The target is a bacterial peptidyl-prolyl cis-trans isomerase: MQAEIHTEKGLMKVDFYSDDAPNTVKNFTDLAKKGFYDGLTFHRVIPDFVIQGGCPNGTGTGGPGYHIDCETKGENQYHDRGVLSMAHAGLNTGGSQFFVCHSRTNTAHLDGKHTCFGKVTEGLDVIDAIEAGDKIEKIVVVE

The starting design is a 63-residue minibinder: PRYLRIIFKHVAKKEGLSKKEAKKYYPLFVKLQEQLEKKGIGSIYLVISEKELLKLIKEVAKQ

Here is the predicted structure of the unmutated complex.
Amino acid sequence: MQAEIHTEKGLMKVDFYSDDAPNTVKNFTDLAKKGFYDGLTFHRVIPDFVIQGGCPNGTGTGGPGYHIDCETKGENQYHDRGVLSMAHAGLNTGGSQFFVCHSRTNTAHLDGKHTCFGKVTEGLDVIDAIEAGDKIEKIVVVE
Amino acid sequence: PRYLRIIFKHVAKKEGLSKKEAKKYYPLFVKLQEQLEKKGIGSIYLVISEKELLKLIKEVAKQ
């Protein structure tokens, strides 16, 4: 299962880790299919660290009205460049916010603490081009 | 660690800290991160605003 994240700076194609994180992938794709992410932003962009988005308020404090459990036990739980991971304040507080890792040098410490649920396979340069406030135009799930 | 410096530099720029303020608060940010990790809250900077993070950092100074 794959997705396309369409942004003002280009397209990112994502392959999901459905075996590692089945509930996280289902949550993300369900929200995408409902249009939940449409018009939301990458509200936090920290060069050499992450691009972060999917907050309905654009502030980092919002979510979809529920939480999901962390799924950090699989074979692909490494915060490598291009990996999509769930943002949360602590264990089992994830909802809709996600981030894309810019550089493993600065994200490796997140391994085992945040669910890695996919990776960018095309459009890695888009990760470098995203600026704070850039919109997620839509996320297209490809079955 | 380098990732904490990168995160704090971003916070300092967004919140308009002077160089003097940034030098004062960075060690307190490191201390805050250590305290939170002991409680299993390792990534607070991904879920709260830069303003709220700076507020928590300043509260460490009162300890």

The target site combines the hydrophobic side chains of I46, F49 and F99 with polar ones such as R44, Q52, N106, H109 and H114. The binder meets it with Y3, I6, I7 and H10 in its first helix, a loop stretch from S43 to I48, and E50 in its third helix. All structures and binding effects here are computed, not measured, and may be mistaken.

## Variant 1: positions 3 and 46

Changing Y to D at position 3 and L to Y at position 46 is predicted to diminish binding greatly. In the starting design, which is the current lead, binder Y3 rests against target N106 and H109. Binder L46 touches target F49 and F99, while its backbone hydrogen-bonds to R44 and Q52. The variant has no reliable modelled placement, and this comparison cannot separate the two edits.

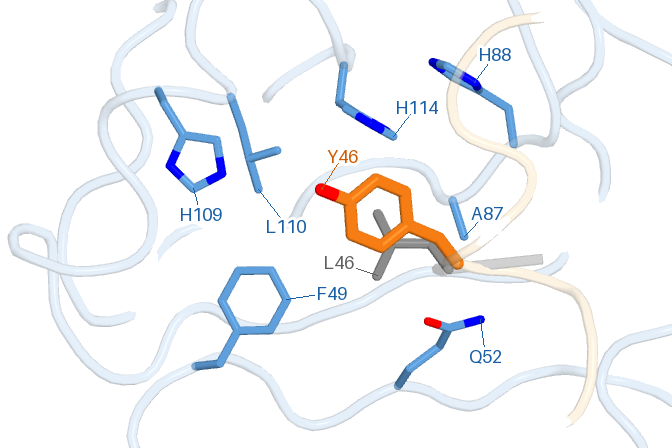
L to Y at position 46, with the old side chain gray, the new one orange, and target residues including F49, Q52 and H114 blue. In every panel, a dashed line is a polar contact in that particular model; a bond that most other predictions lack is treated as absent in the text.

## Variant 2: position 46

On its own, L to Y at position 46 is inferior by the score. The bound arrangement is again uncertain, but tyrosine may fit poorly or bury its hydroxyl without a partner. The drop is smaller than in variant 1, suggesting that aspartate at position 3 carries its own cost.

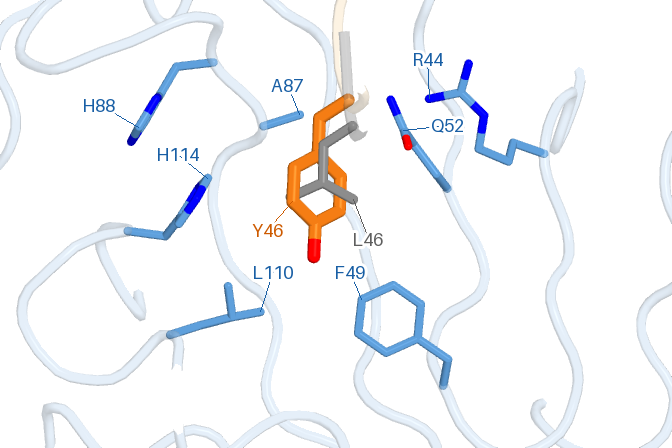
L to Y at position 46, with target R44, F49, Q52 and L110.

## Variant 3: position 46

The edit L to T at position 46 is predicted to diminish binding. No dependable complex emerges. Threonine is shorter and more polar than leucine, so it probably covers target F49 and F99 less well.

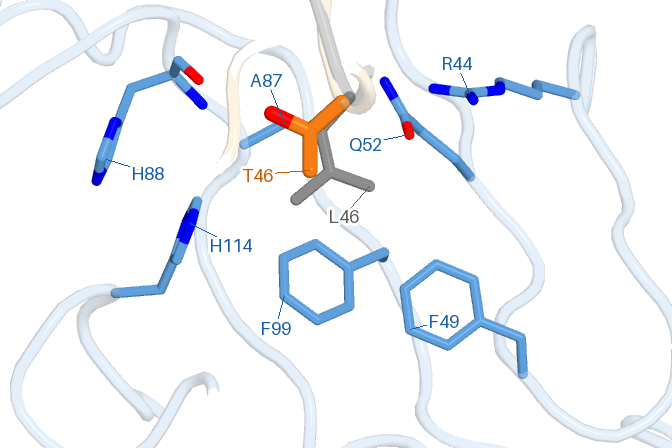
L to T at position 46, with target R44, F49 and F99.

## Variant 4: position 50

With E to A at position 50, the design is inferior by the score. Binder E50 forms a salt bridge with target R44, which alanine cannot do. Losing that charge pair is the likely cause, although the new contacts cannot be assigned with confidence.

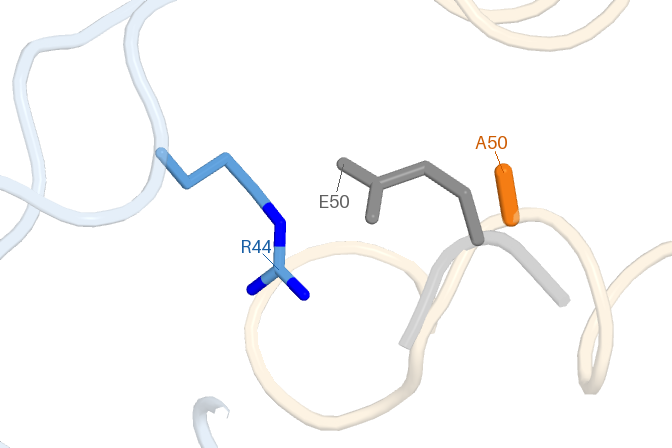
E to A at position 50, with target R44.

## Variant 5: position 43

Changing S to N at position 43 leaves predicted binding about the same. Both loop residues touch and hydrogen-bond to target H114. Asparagine adds hydrogen bonds to target H88, including its backbone, but binder V47 loses contact with that histidine. Gain and loss may cancel, and the current lead keeps serine.

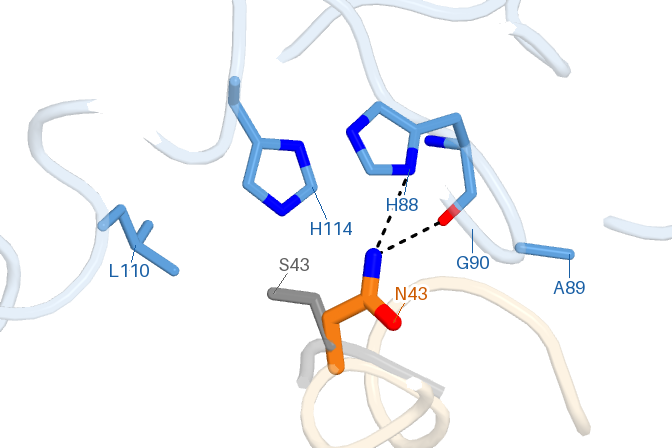
S to N at position 43, with target H88, A89 and H114.

## Variant 6: position 48

The edit I to T at position 48 is roughly neutral by the score and is not kept. This loop residue hydrogen-bonds to target R44 through its backbone, which threonine also does. Binder L46 loses contact with target F49 at no evident cost.

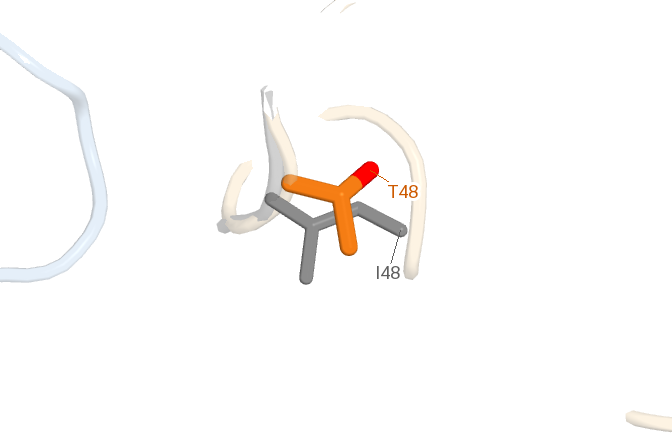
I to T at position 48, with no target residue near enough to draw.

## Variant 7: position 40

Predicted binding diminishes with G to I at position 40. The loop glycine only grazes target G90 and L91, and the variant cannot be placed reliably, so contacts explain little. A bulky, branched residue may crowd the target or disfavor a backbone shape that glycine allows.

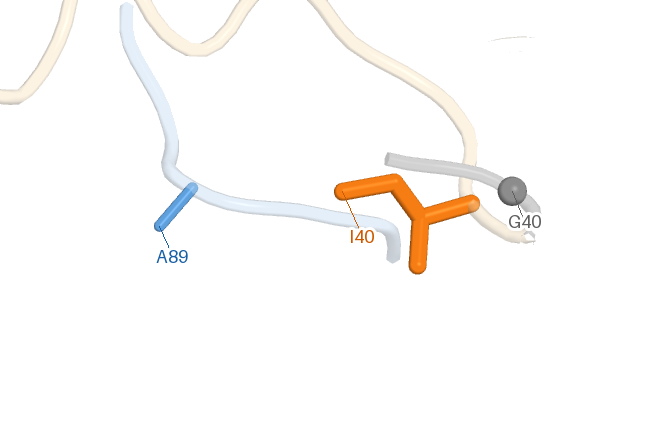
G to I at position 40, with target A89.

## Variant 8: position 50

Changing E to D at position 50 makes little difference to the score. The shorter acid retains the salt bridge with target R44, although the backbones of binder L46 and I48 lose their hydrogen bonds to that arginine. Set beside the alanine result, this suggests that charge matters more than length here. Glutamate stays in the current lead.

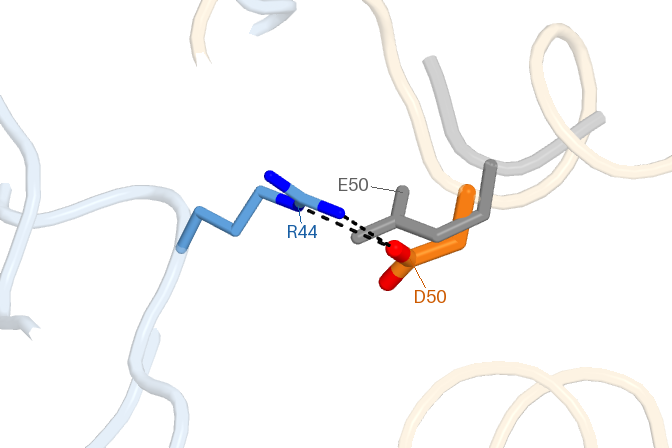
E to D at position 50, with target R44.

## Variant 9: position 48

The edit I to Y at position 48 is predicted to diminish binding. Its backbone still bonds to target R44, but that of binder L46 no longer does, and binder I7 gains contact with target I46. Variant 8 loses the same bond without penalty, so the contacts do not fully explain the decline.

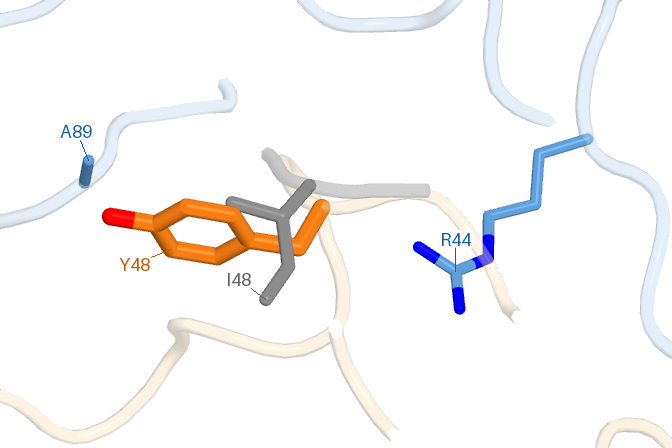
I to Y at position 48, with target R44 and A89.

## Variant 10: positions 3 and 7

Together, Y to F at position 3 and I to R at position 7 are far inferior by the score, and give no trustworthy bound structure. The first edit removes a hydroxyl. The second replaces a hydrophobic contact with target F49 by a positive charge that target R44 might repel. Either or both could be responsible.

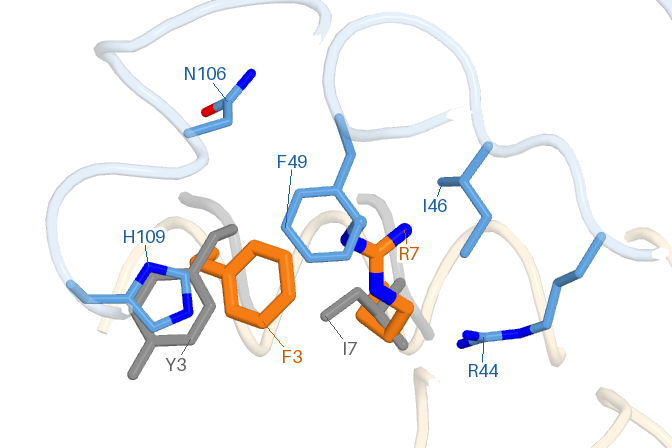
Y to F at position 3 and I to R at position 7, with target R44, F49, N106 and H109.

## Variant 11: position 3

Changing Y to W at position 3 is predicted to boost binding, and this variant becomes the current lead. Like tyrosine, tryptophan lies against target N106 and H109, and its larger ring system may cover them better. The gain comes even though binder S43 loses its packing against target H114, and binder L46 its contact with target F49.

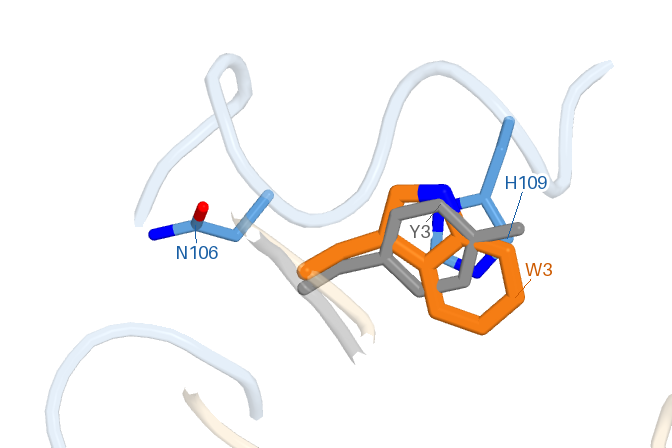
Y to W at position 3, with target N106 and H109.

## Variant 12: positions 7 and 48

Combining I to M at position 7 with I to T at position 48 is inferior to the current lead by the score. Methionine still touches target F49, threonine keeps the backbone bond to target R44, and binder V47 gains contact with target A87. These contacts offer no clear cause. Threonine's earlier neutrality points tentatively to the flexible methionine, but that comparison involves a different lead.

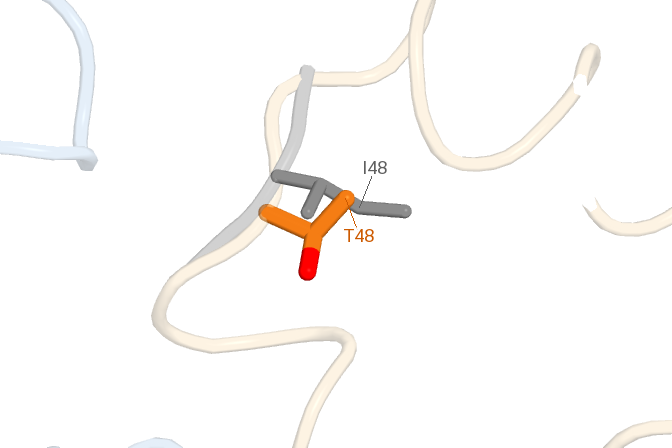
I to T at position 48, with no target residue within drawing range.

## Variant 13: position 3

The edit W to Q at position 3 sharply diminishes predicted binding. The binder's placement becomes uncertain. Glutamine lacks the broad, flat face that tryptophan presents to target N106 and H109, which supports the inference that this patch prefers an aromatic ring.

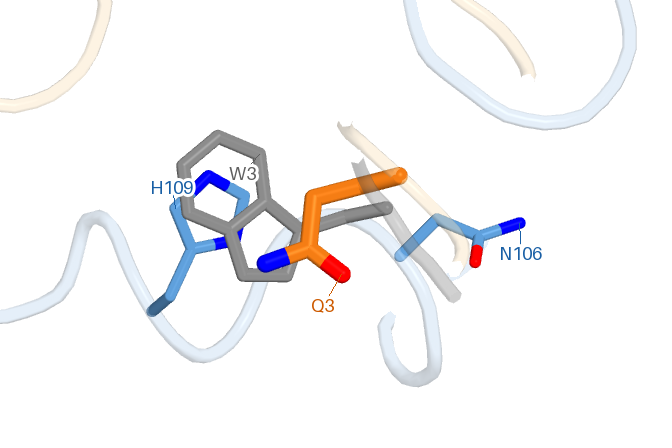
W to Q at position 3, with target N106 and H109.

## Variant 14: positions 6 and 46

Together, I to T at position 6 and L to F at position 46 are far superior by the score, and both enter the current lead. In the first helix, threonine keeps isoleucine's contact with target N106, adds a hydrogen bond to it, and reaches target D48.

In the loop, phenylalanine preserves the backbone bonds to target R44 and Q52 and the contact with F99. It also meets target F49, A87, L110 and H114, as though filling a pocket that leucine only partly occupies. Both edits are chemically plausible contributors, and neither is tested alone.

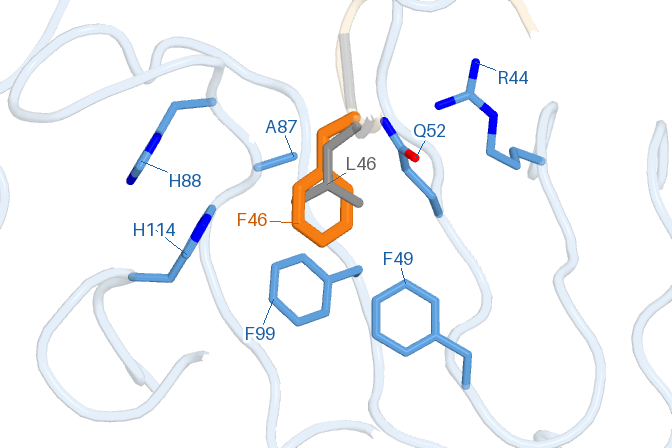
L to F at position 46, with target F49, A87, F99 and H114.

## Variant 15: positions 3 and 46

Pairing W to F at position 3 with F to M at position 46 is predicted to diminish binding greatly. The smaller ring at position 3 still touches target N106 and H109. Methionine keeps target F49, F99 and Q52 as partners and adds V50, but gives up A87, L110, H114 and the backbone bond to R44. Poorer filling at either position could contribute.

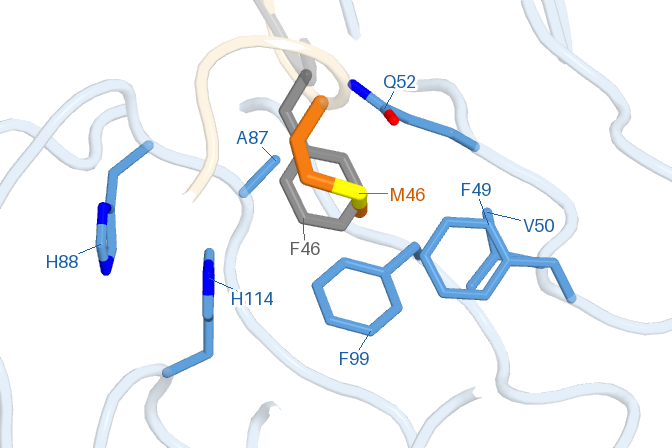
F to M at position 46, with target F49, V50, Q52 and F99.

## Variant 16: positions 46 and 48

With F to Y at position 46 and I to L at position 48, the design is far inferior by the score. No reliable complex is available to inspect. Tyrosine adds only a hydroxyl, and as in variant 2, the largely hydrophobic pocket may not accommodate it. An effect of leucine on the loop cannot be excluded.

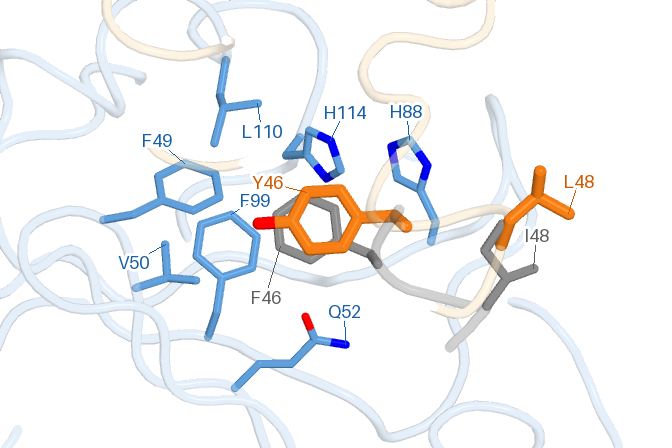
F to Y at position 46 and I to L at position 48, with target F49, F99, L110 and H114.

## Variant 17: position 7

The edit I to W at position 7 is predicted to boost binding and is kept. Where isoleucine touches only target F49, tryptophan spans R44, I46 and F49, and this wider coverage probably helps. Binder W3 and T6 now also touch target F49, while binder Y45 and F46 lose contact with it. Binder I44 gains a backbone-to-backbone hydrogen bond with target A89.

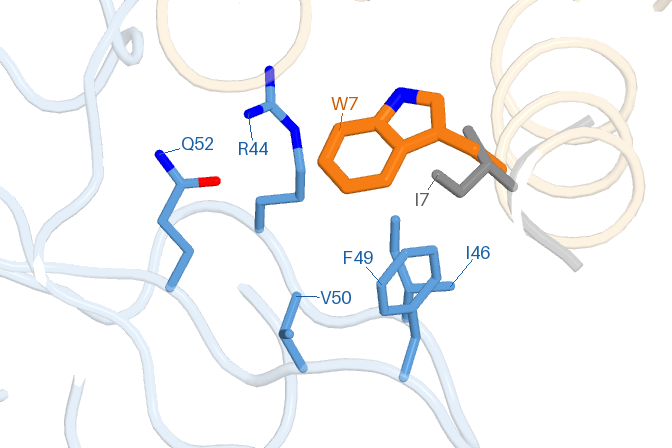
I to W at position 7, with target R44, I46 and F49.

## The resulting design

Variant 17 is the best design overall: PRWLRTWFKHVAKKEGLSKKEAKKYYPLFVKLQEQLEKKGIGSIYFVISEKELLKLIKEVAKQ

It carries Y to W at position 3, I to T at position 6, I to W at position 7 and L to F at position 46. It is far superior to the start by the score, and its interface is predicted with confidence.

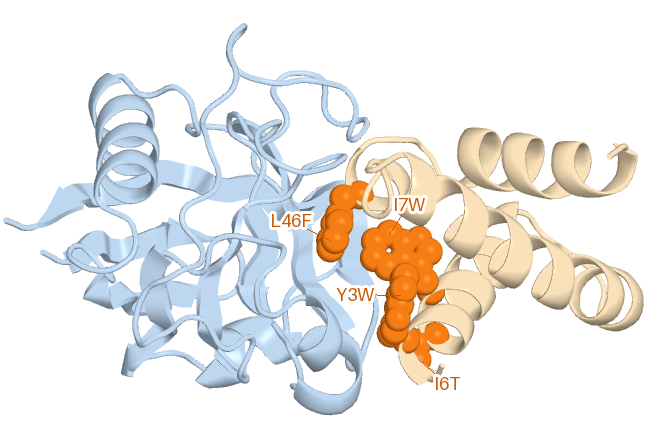
The final complex, with the target pale blue, the binder pale orange, and side chains that differ from the start as orange spheres.

The predictions favor a binder that brings aromatic side chains to this target from both helix and loop. On the first helix, tryptophan is preferred at position 3, against target N106 and H109, and at position 7, over target R44, I46 and F49. Each is supported by a single-edit comparison. Phenylalanine at position 46, in the pocket by target F99 and L110, is favored jointly with a small hydrogen-bonding threonine at position 6.

Around these anchors, the models favor an acid at binder position 50 to pair with target R44, and the best design retains loop backbone bonds to target R44, Q52 and A89. Asparagine at position 43 and threonine at position 48 are each tolerated in the starting design, without gain. The predictions argue against tyrosine or threonine at position 46, glutamine and probably aspartate at position 3, alanine at position 50, and the added bulk of isoleucine at position 40 or tyrosine at position 48.